# A nanobody against excinuclease ABC subunit C

The target is excinuclease ABC subunit C from Flavobacteriales, possibly a single domain of it.

Target sequence: MCYCYILYSKSLNKYYIGHSCENLQERLRRHLSAHNGFTSKVKDWIIVYTEKFCSKAQAYKREREIKAWKSKLKIQKLISEKNRIEHPDL

Starting nanobody, numbered sequentially along the chain: QVQLQESGGGLVEAGGSLRLSCLGSGLADNIFFMGWFRQAPGKEREFVASILFFSDVTNYADSVKGRFTISRDNAKNTVYLQMSSLKPEDTAVYYCAGRKNINRHVWGQGTQVTVSS

Co-folded model of the target and the binder:
């Protein structure tokens, strides 16, 4: 299983969009321990959105779609709608 | 540990109003989503309303849109559900829920709302 995911940092008030075919807890741990890159600036990143896909290509396509919106409001609405349903996975 | 406690439920006549409260304690900084869900006897729990904490984006189920309003009070760590124009079909146990990270929801114990005709 692969995922498209969104991280949020309260201290930066910024979102990070990525994809991964590995366990998302391990992926988050790597973001929090990174010394370089966009997510290394702070340690308060949390996962606020996940979407499952059968392939890496589909997850990557979704990541690029969300990035192309260039809109915090659209990202916030996506997060809000996703959390209307209880998600026991992930 | 985050804990959620609902209050404000009760018996009300159709057309009436109630205000539910959800008090959060513990790790409120880790919660990014809070919402209200309800469950009538013999039915699945359903979404009612939500608010994102890092923005003022709200969301409502179609069945309550225009009648219910969700809001928050940052100083009191509290989320409210103002219910107006209540109908008998709004009768349910109302649950406050929060989402703090992947694979976790925090639920309150529930508060009964009963709307008589």
């Amino acid at each position: 299983m692969c995922y498209c995911y969104i991280l949020y940092s309260k201290s930066l008030n910024k979102y990070y969009i990525g994809h991964s075919c590995e366990n998302l807890q391990e992926r988050l741990r790597r973001h929090l321990s990174a010394h370089n890159g966009f997510t290394s600036k702070v340690k308060d990143w949390i996962i606020v959105y996940t979407e499952k896909f059968c392939s890496k290509a589909q997850a990557y396509k979704r990541e690029r779609e969300i990035k192309a919106w260039k809109s915090k409001l659209k990202i916030q609405k996506l997060i809000s709608e996703k959390n209307r349903i209880e998600h026991p996975d992930l | 540990q985050v804990q959620l406690q609902e209050s404000g439920g009760g018996l009300v006549e159709a057309g009436g109003s109630l205000r539910l409260s959800c008090l959060g304690s513990g790790l409120a900084d880790n919660i990014f989503f809070m919402g209200w869900f309800r469950q009538a006897p013999g039915k699945e729990r359903e979404f009612v309303a939500s608010i994102l904490f890092f923005s003022d984006v709200t969301n409502y189920a179609d069945s309550v849109k225009g009648r219910f309003t969700i809001s928050r009070d940052n100083a009191k760590n509290t989320v409210y559900l103002q219910m107006s124009s209540l109908k008998p079909e709004d009768t349910a146990v109302y649950y406050c829920a929060g989402r703090k990270n992947i694979n976790r929801h925090v639920w309150g114990q529930g508060t009964q709302v009963t709307v008589s005709s």

All structures and binding outcomes here were predicted by computation, and none was measured.

## CDR contacts along the target's 76–86 stretch

Trial 1 made the binder mutations Phe32Ser + Asn59Asp + His105Arg. Phe32 in CDR1 had packed against target Ile46, Val48, Ile79 and Asn83, Asn59 in CDR2 had hydrogen-bonded to target Glu81 and Arg84, and His105 in CDR3 had rested on target Glu86. Predicted affinity fell relative to the starting design. Asp59 and Arg105 formed salt bridges with target Arg84 and Glu86 respectively, but Ser32 held no steady contact. The new charge pairs may not have repaid the lost hydrophobic packing.

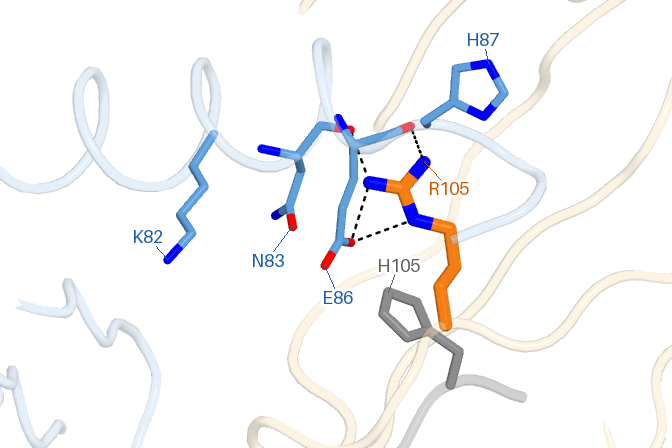
His105Arg is shown near target Lys82, Asn83, Glu86 and His87, with the old side chain gray, the new one orange and the target's residues blue. Dashes in these pictures mark polar contacts in a single prediction; the text goes by what most predictions agree on, which may be fewer bonds.

Trial 2 made His105Lys alone, replacing the ring that lay against target Glu86. The model predicted a better binder, and it became the running best. Lys105 hydrogen-bonded to the backbone of target Asn83 and Ile85. Its flexible chain and terminal amine probably suited the carbonyls exposed where the helix gives way to a loop.

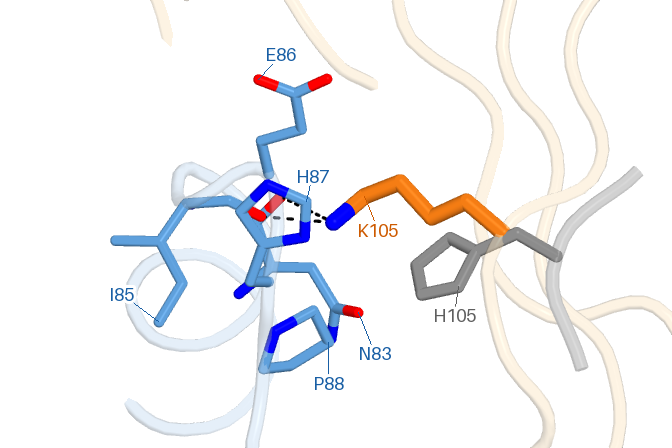
His105Lys is shown with target Asn83, Ile85, Glu86, His87 and Pro88.

Trial 3 combined Leu52Phe + Arg99Asn. Leu52 in CDR2 had packed on the target helix at Gln76, Ile79 and Ser80, while Arg99 in CDR3 had hydrogen-bonded to target Asn83 and leaned on Pro88. The computed effect on binding was strongly unfavorable. The complex could not be modelled with confidence, so contacts could not say which mutation was responsible.

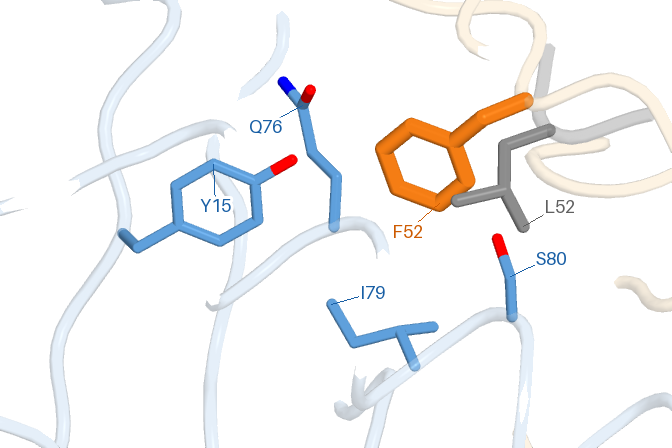
Leu52Phe is shown with target Tyr15, Gln76, Ile79 and Ser80.

Trial 4 tried Phe32Tyr + Ser55Gln + Asn101Met. Phe32 had sat on target Ile46, Val48 and Ile79, Ser55 had touched target Gln76, and Asn101 had only grazed target Ile47. Predicted affinity dropped far below the running best. Tyr32 lost Ile46, Gln55 added a hydrogen bond to target Tyr15, and Met101 remained peripheral. Binder Phe54 also lost its packing on Tyr15. A hydroxyl may fit poorly in the nonpolar patch beneath position 32, though that mutation was not isolated.

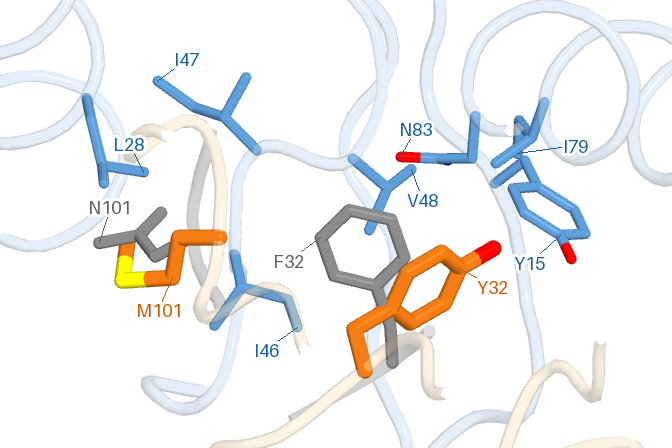
Phe32Tyr and Asn101Met are shown with target residues including Ile46, Ile47, Val48 and Ile79.

Trial 5 paired Phe54Asn + Lys105Arg. Phe54 in CDR2 had packed against target Tyr8, Tyr15 and Ile79, and Lys105 had bonded to the backbone of target Asn83 and Ile85. The pair gave a worse predicted binder. Asn54 only brushed target Tyr8, Lys10 and Asn13, while Arg105 bonded to the backbone of Asn83 and Glu86. Either the lost aromatic packing or the altered backbone bonding could have been costly.

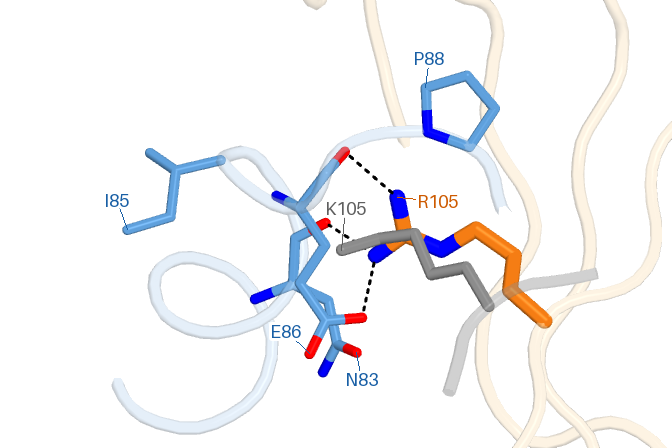
Lys105Arg is shown with target Asn83, Ile85, Glu86 and Pro88.

## The strand at target Ile47 and the neighboring helix

Trial 6 introduced Phe32Pro + Ile102Gly + Arg104Tyr. Phe32 had covered target Ile46, Val48 and Ile79. Ile102 in CDR3 had made a backbone-to-backbone hydrogen bond with target Ile47 and packed on Ile47, Val48, Thr50 and Leu90, while Arg104 had scarcely reached Leu90. The predicted effect was highly unfavorable, and no reliable binding arrangement emerged. Removing two hydrophobic anchors and changing the flexibility of their loops was a plausible cause.

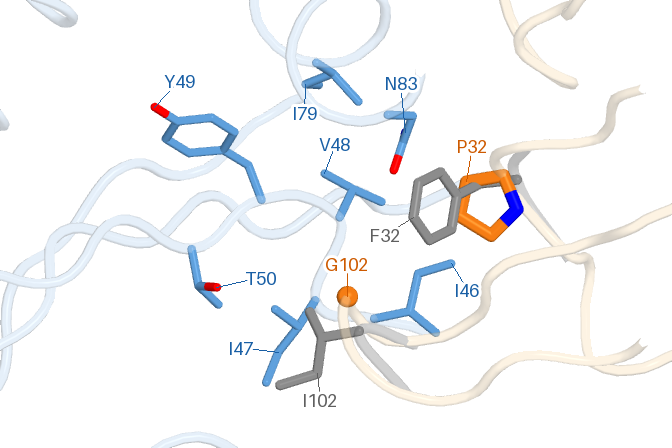
Ile102Gly and Phe32Pro are shown with target Ile46 through Thr50, Ile79 and Asn83.

Trial 7 isolated Lys105Arg, at the residue bonded to the backbone of target Asn83 and Ile85. Modelled affinity fell. Arg105 kept those bonds and added packing on target Glu86, so the contacts did not explain the decline. It did suggest that arginine had contributed to the result of trial 5.

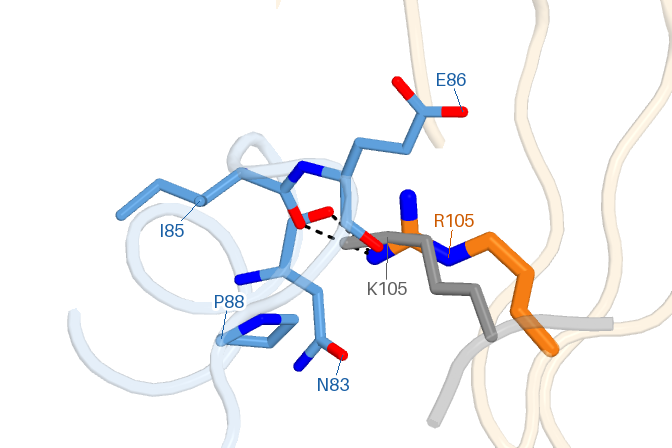
Lys105Arg is shown beside target Asn83, Ile85, Glu86 and Pro88.

Trial 8 changed CDR3 with Arg99Asn + Asn101Leu + Ile102Leu. Arg99 had contacted target Asn83 and Pro88, Asn101 had skimmed target Ile47, and Ile102 had been anchored on the strand there. The result was predicted to be a worse binder. Asn99 still hydrogen-bonded to Asn83, but Leu101 had no steady partner, and Leu102 lost both the backbone bond and the close packing. Isoleucine's branching near the backbone may have favored an extended shape against the strand.

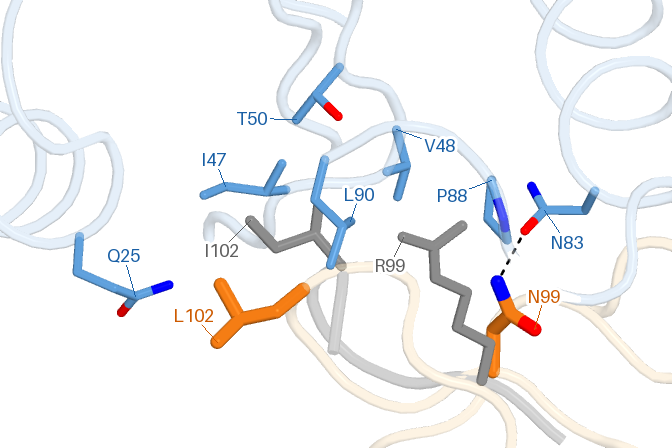
Ile102Leu and Arg99Asn are shown with target residues including Ile47, Val48, Thr50, Asn83 and Pro88.

Trial 9 made Leu52Phe alone, where leucine had rested on target Gln76, Ile79 and Ser80. Its computed effect was strongly unfavorable, and the binder could not be placed confidently. This mutation was therefore enough to account for trial 3. The rigid ring was probably a poor fit for the space against the helix.

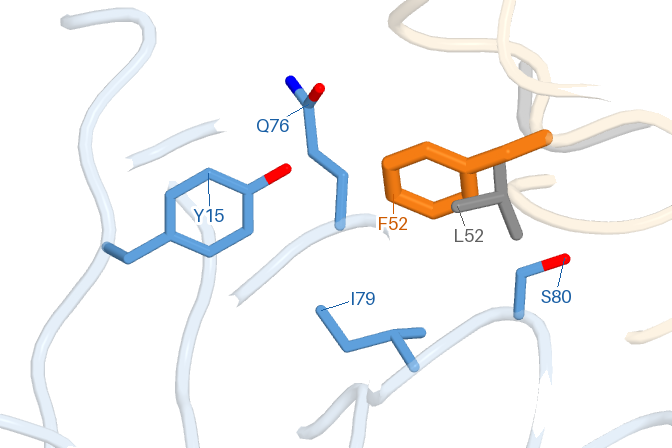
Leu52Phe is shown beside target Tyr15, Gln76, Ile79 and Ser80.

Trial 10 combined Phe54Lys + Val57Ser + Asn101Trp. Phe54 had lain against target Tyr8, Tyr15 and Ile79, Val57 against target Gln76, and Asn101 loosely beside target Ile47. Predicted affinity fell steeply, leaving no trustworthy model of the complex. A positive charge near target Lys10, reduced packing on the helix or the bulk of tryptophan could each have contributed.

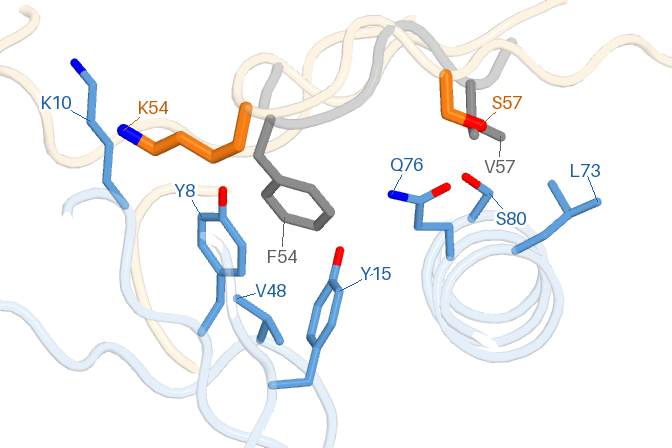
Phe54Lys and Val57Ser are shown with target residues including Tyr8, Lys10, Tyr15 and Gln76.

Trial 11 tried Ile102Arg + Arg104Tyr. Ile102 had packed on target Ile47, Val48, Thr50 and Leu90, and Arg104 had lightly touched Leu90. The prediction was a much worse binder. Arg102 retained its backbone bond and packing with Ile47 but lost the other partners, and Tyr104 made no lasting contact. The backbone bond apparently needed the support of a well-fitting nonpolar side chain.

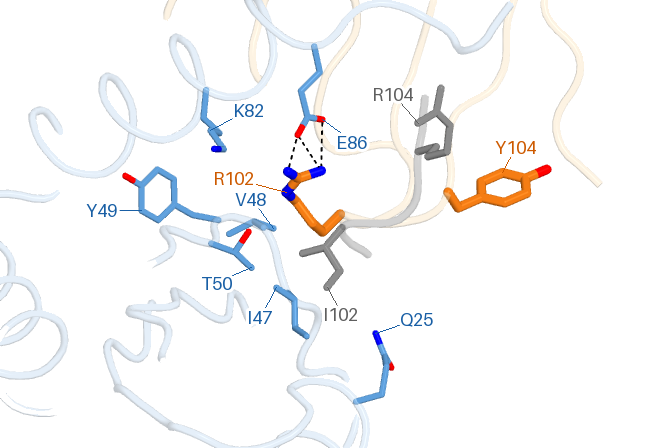
Ile102Arg and Arg104Tyr are shown with target residues including Gln25, Ile47, Val48 and Thr50.

## The rim at target Tyr8, Lys10 and Gln25

Trial 12 paired Leu52Phe + Asn103Phe. Leu52 had contacted target Gln76, Ile79 and Ser80, while Asn103 in CDR3 had barely reached target Gln25. The modelled effect was very unfavorable. Phe52 lost Ser80, and Phe103 packed on target Gln25 and Ile47. Given trial 9, Leu52Phe was the likely cause and could have hidden any benefit from Phe103.

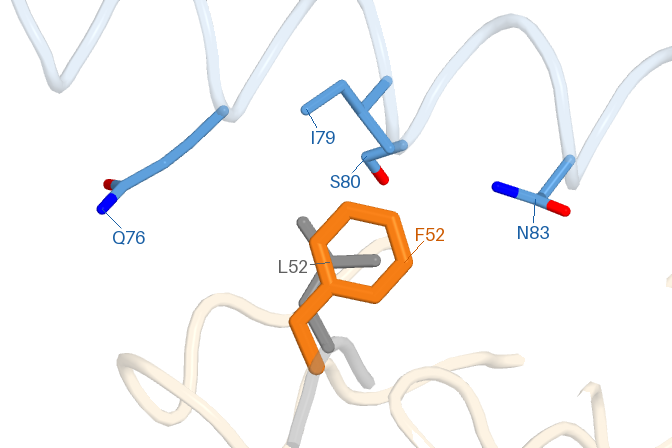
Leu52Phe is shown with target Gln76, Ile79, Ser80 and Asn83.

Trial 13 brought together Phe54Asn + Arg99Asn + Asn103Phe. Phe54 had packed on target Tyr8, Tyr15 and Ile79, Arg99 had contacted target Asn83 and Pro88, and Asn103 had grazed target Gln25. Predicted affinity rose, and all three mutations joined Lys105 in the running best. Asn54 hydrogen-bonded to Tyr8, Asn99 bonded to both the side chain and backbone of Asn83, and Phe103 packed on target Ile47 and Leu90. Binder Phe33 gained target Ser80 and Arg84, while binder Leu52 kept only Gln76.

Short amides finding polar partners and a ring covering nonpolar surface offered a plausible explanation, but no mutation could be credited alone. Each had appeared earlier in a losing combination, which showed how easily companion mutations can obscure a useful set.

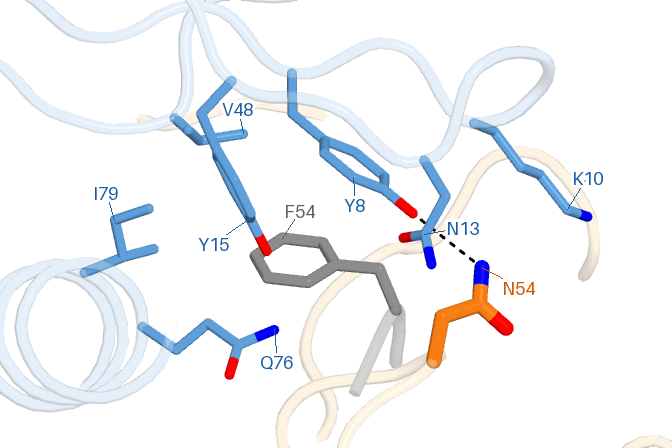
Phe54Asn is shown with target residues including Tyr8, Lys10, Tyr15 and Ile79.

Trial 14 applied Leu52Phe + Lys105Arg to this new background, where Leu52 touched target Gln76 and Lys105 bonded to the backbone of target Asn83. The model predicted a far worse binder. Phe52 also reached target Ile79 and Ser80, and Arg105 extended its bonding to target Ile85 and Glu86, but binder Asn99 lost its bond to the Asn83 backbone. The added contacts may have come at the expense of the surrounding fit, consistent with each mutation's earlier result alone.

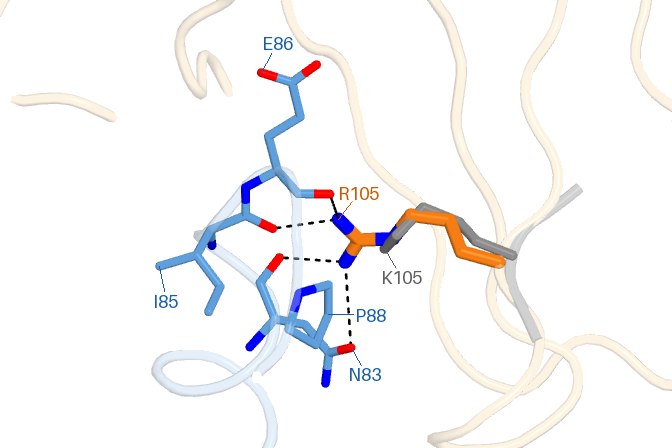
Lys105Arg is shown near target Asn83, Ile85, Glu86 and Pro88.

Trial 15 made Asp29Ser + Lys100Leu. Asp29 in CDR1 had only brushed target Lys10, as Lys100 in CDR3 had target Ile46. The predicted effect was favorable, and both were carried into the running best. The backbone of Ser29 hydrogen-bonded to Lys10, while Leu100 still hardly touched Ile46. Binder Asn59 traded target Glu81 and Arg84 for Ser80, and binder Phe103 gained target Gln25. A small resettling of the loops may have helped, but the two mutations were not separated.

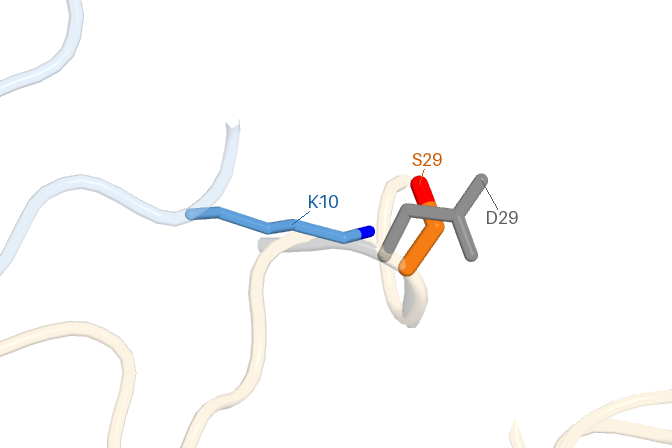
Asp29Ser is shown with target Lys10.

## Packing around target Asn83

Trial 16 combined Phe33Met + Leu52Asn. Phe33 in CDR1 had packed on target Ser80, Asn83 and Arg84, and Leu52 on target Gln76. Computed affinity fell sharply. Met33 exchanged Arg84 for Ile79, and Asn52 hydrogen-bonded to the Gln76 backbone. Binder Phe32 and Ile102 lost their packing on Asn83, and binder Asn99 its bond to that residue's backbone, suggesting that the fit along the helix had loosened.

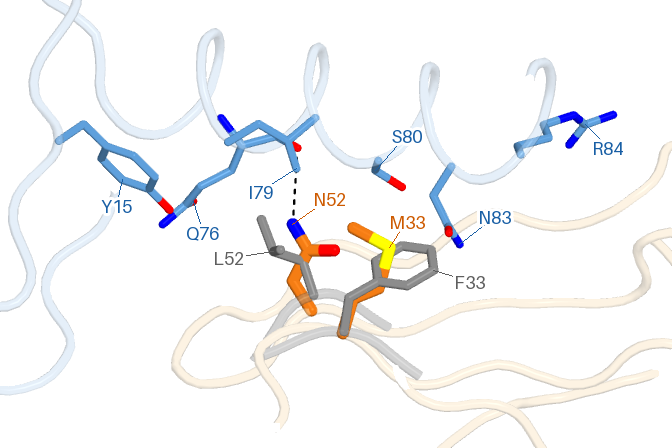
Phe33Met and Leu52Asn are shown with target Tyr15, Gln76, Ile79, Ser80, Asn83 and Arg84.

Trial 17 tried Phe33Met + Ile102Val + Lys105Arg. Phe33 had covered target Ser80, Asn83 and Arg84, Ile102 had bridged target Ile47 and Val48 to Lys82 and Asn83, and Lys105 had bonded to the Asn83 backbone. This gave a worse predicted binder. Met33 lost Arg84, and Val102 stayed on the strand, adding target Tyr49, but no longer reached the helix. Arg105 bonded more widely to the target backbone. The reduced packing could have mattered, although Lys105Arg already carried a predicted cost by itself.

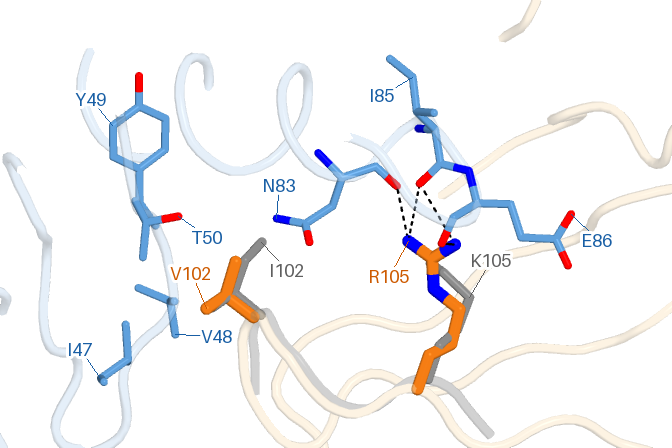
Ile102Val and Lys105Arg are shown with target Ile47 through Thr50, Asn83, Ile85 and Glu86.

Trial 18 paired Leu52Ala + Ile102Met. Leu52 had leaned on target Gln76, and Ile102 on target Ile47, Val48, Lys82 and Asn83. The modelled effect was strongly unfavorable. Ala52 had no steady contact, while Met102 kept the backbone bond to Ile47 but swapped Asn83 for Tyr49. Alanine probably left the space beside the helix underfilled, and flexible methionine may have added to the cost.

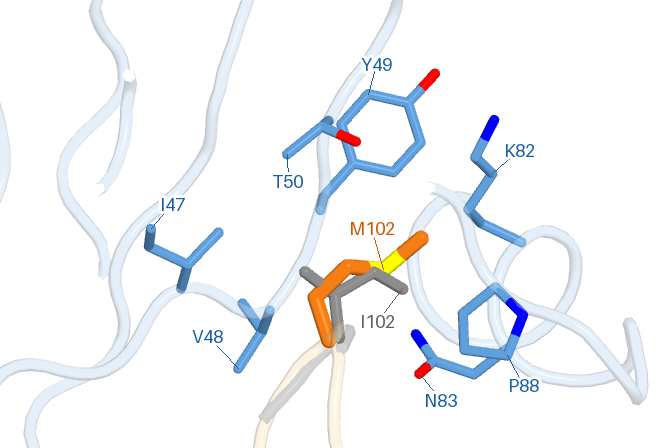
Ile102Met is shown with target Ile47 through Thr50, Lys82, Asn83 and Pro88.

Trial 19 made Asn99Gln + Leu100Phe. Asn99 had hydrogen-bonded to the side chain and backbone of target Asn83, and Leu100 had skimmed target Ile46. Predicted affinity dropped far below the running best. Gln99 only grazed Asn83, and Phe100 gained no firm contact. The extra methylene likely carried the amide out of bonding position, though the larger ring could also have disturbed the loop.

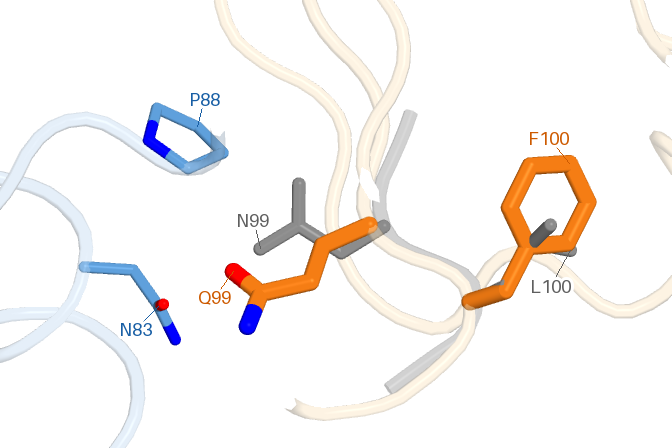
Asn99Gln and Leu100Phe are shown with target Asn83 and Pro88.

## The interface as a whole

The best design came from trial 15 and carried Asp29Ser + Phe54Asn + Arg99Asn + Lys100Leu + Asn103Phe + His105Lys. It was predicted to bind far better than the start, with a confidently modelled interface.

Final sequence: QVQLQESGGGLVEAGGSLRLSCLGSGLASNIFFMGWFRQAPGKEREFVASILFNSDVTNYADSVKGRFTISRDNAKNTVYLQMSSLKPEDTAVYYCAGNLNIFRKVWGQGTQVTVSS

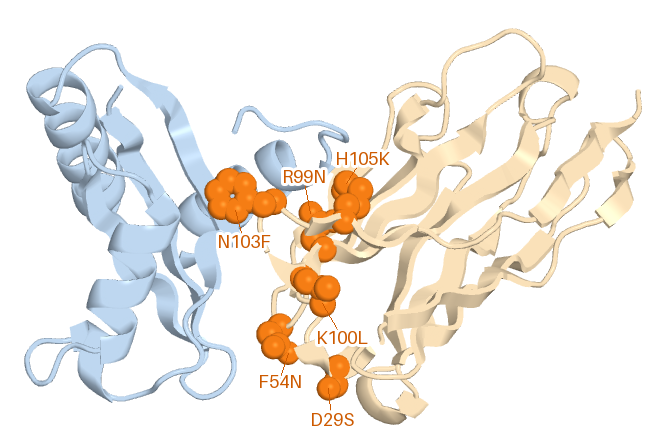
The final complex is shown with the target pale blue, the binder pale orange and the side chains that differ from the start as orange spheres.

The predictions favored nonpolar side chains over the target's Ile46–Val48 strand and the adjacent helix. On the binder, that meant phenylalanine at 32 and 33, leucine at 52 against target Gln76, and isoleucine at 102, with its backbone bonded to target Ile47. Every variant replacing one of these was predicted to be worse, although only Leu52Phe was tested alone.

Target Asn83 was the polar focus, and the predictions favored binder Asn99 and Lys105 around it, with lysine preferred to both histidine and arginine in single mutations. At the rim they favored, as parts of combinations, binder Asn54 toward target Tyr8, Phe103 over target Ile47 and Leu90, and Ser29 near target Lys10 together with Leu100. Binder framework residues Phe37, Arg45, Phe47 and Trp107 completed the modelled interface at target Arg84 and Glu86.

The predictions argued most clearly against phenylalanine at binder position 52 and arginine at 105, and more tentatively against shrinking the hydrophobic anchors, making them polar or lengthening Asn99. Extra salt bridges or hydrogen bonds did not rescue designs in which the central packing was lost.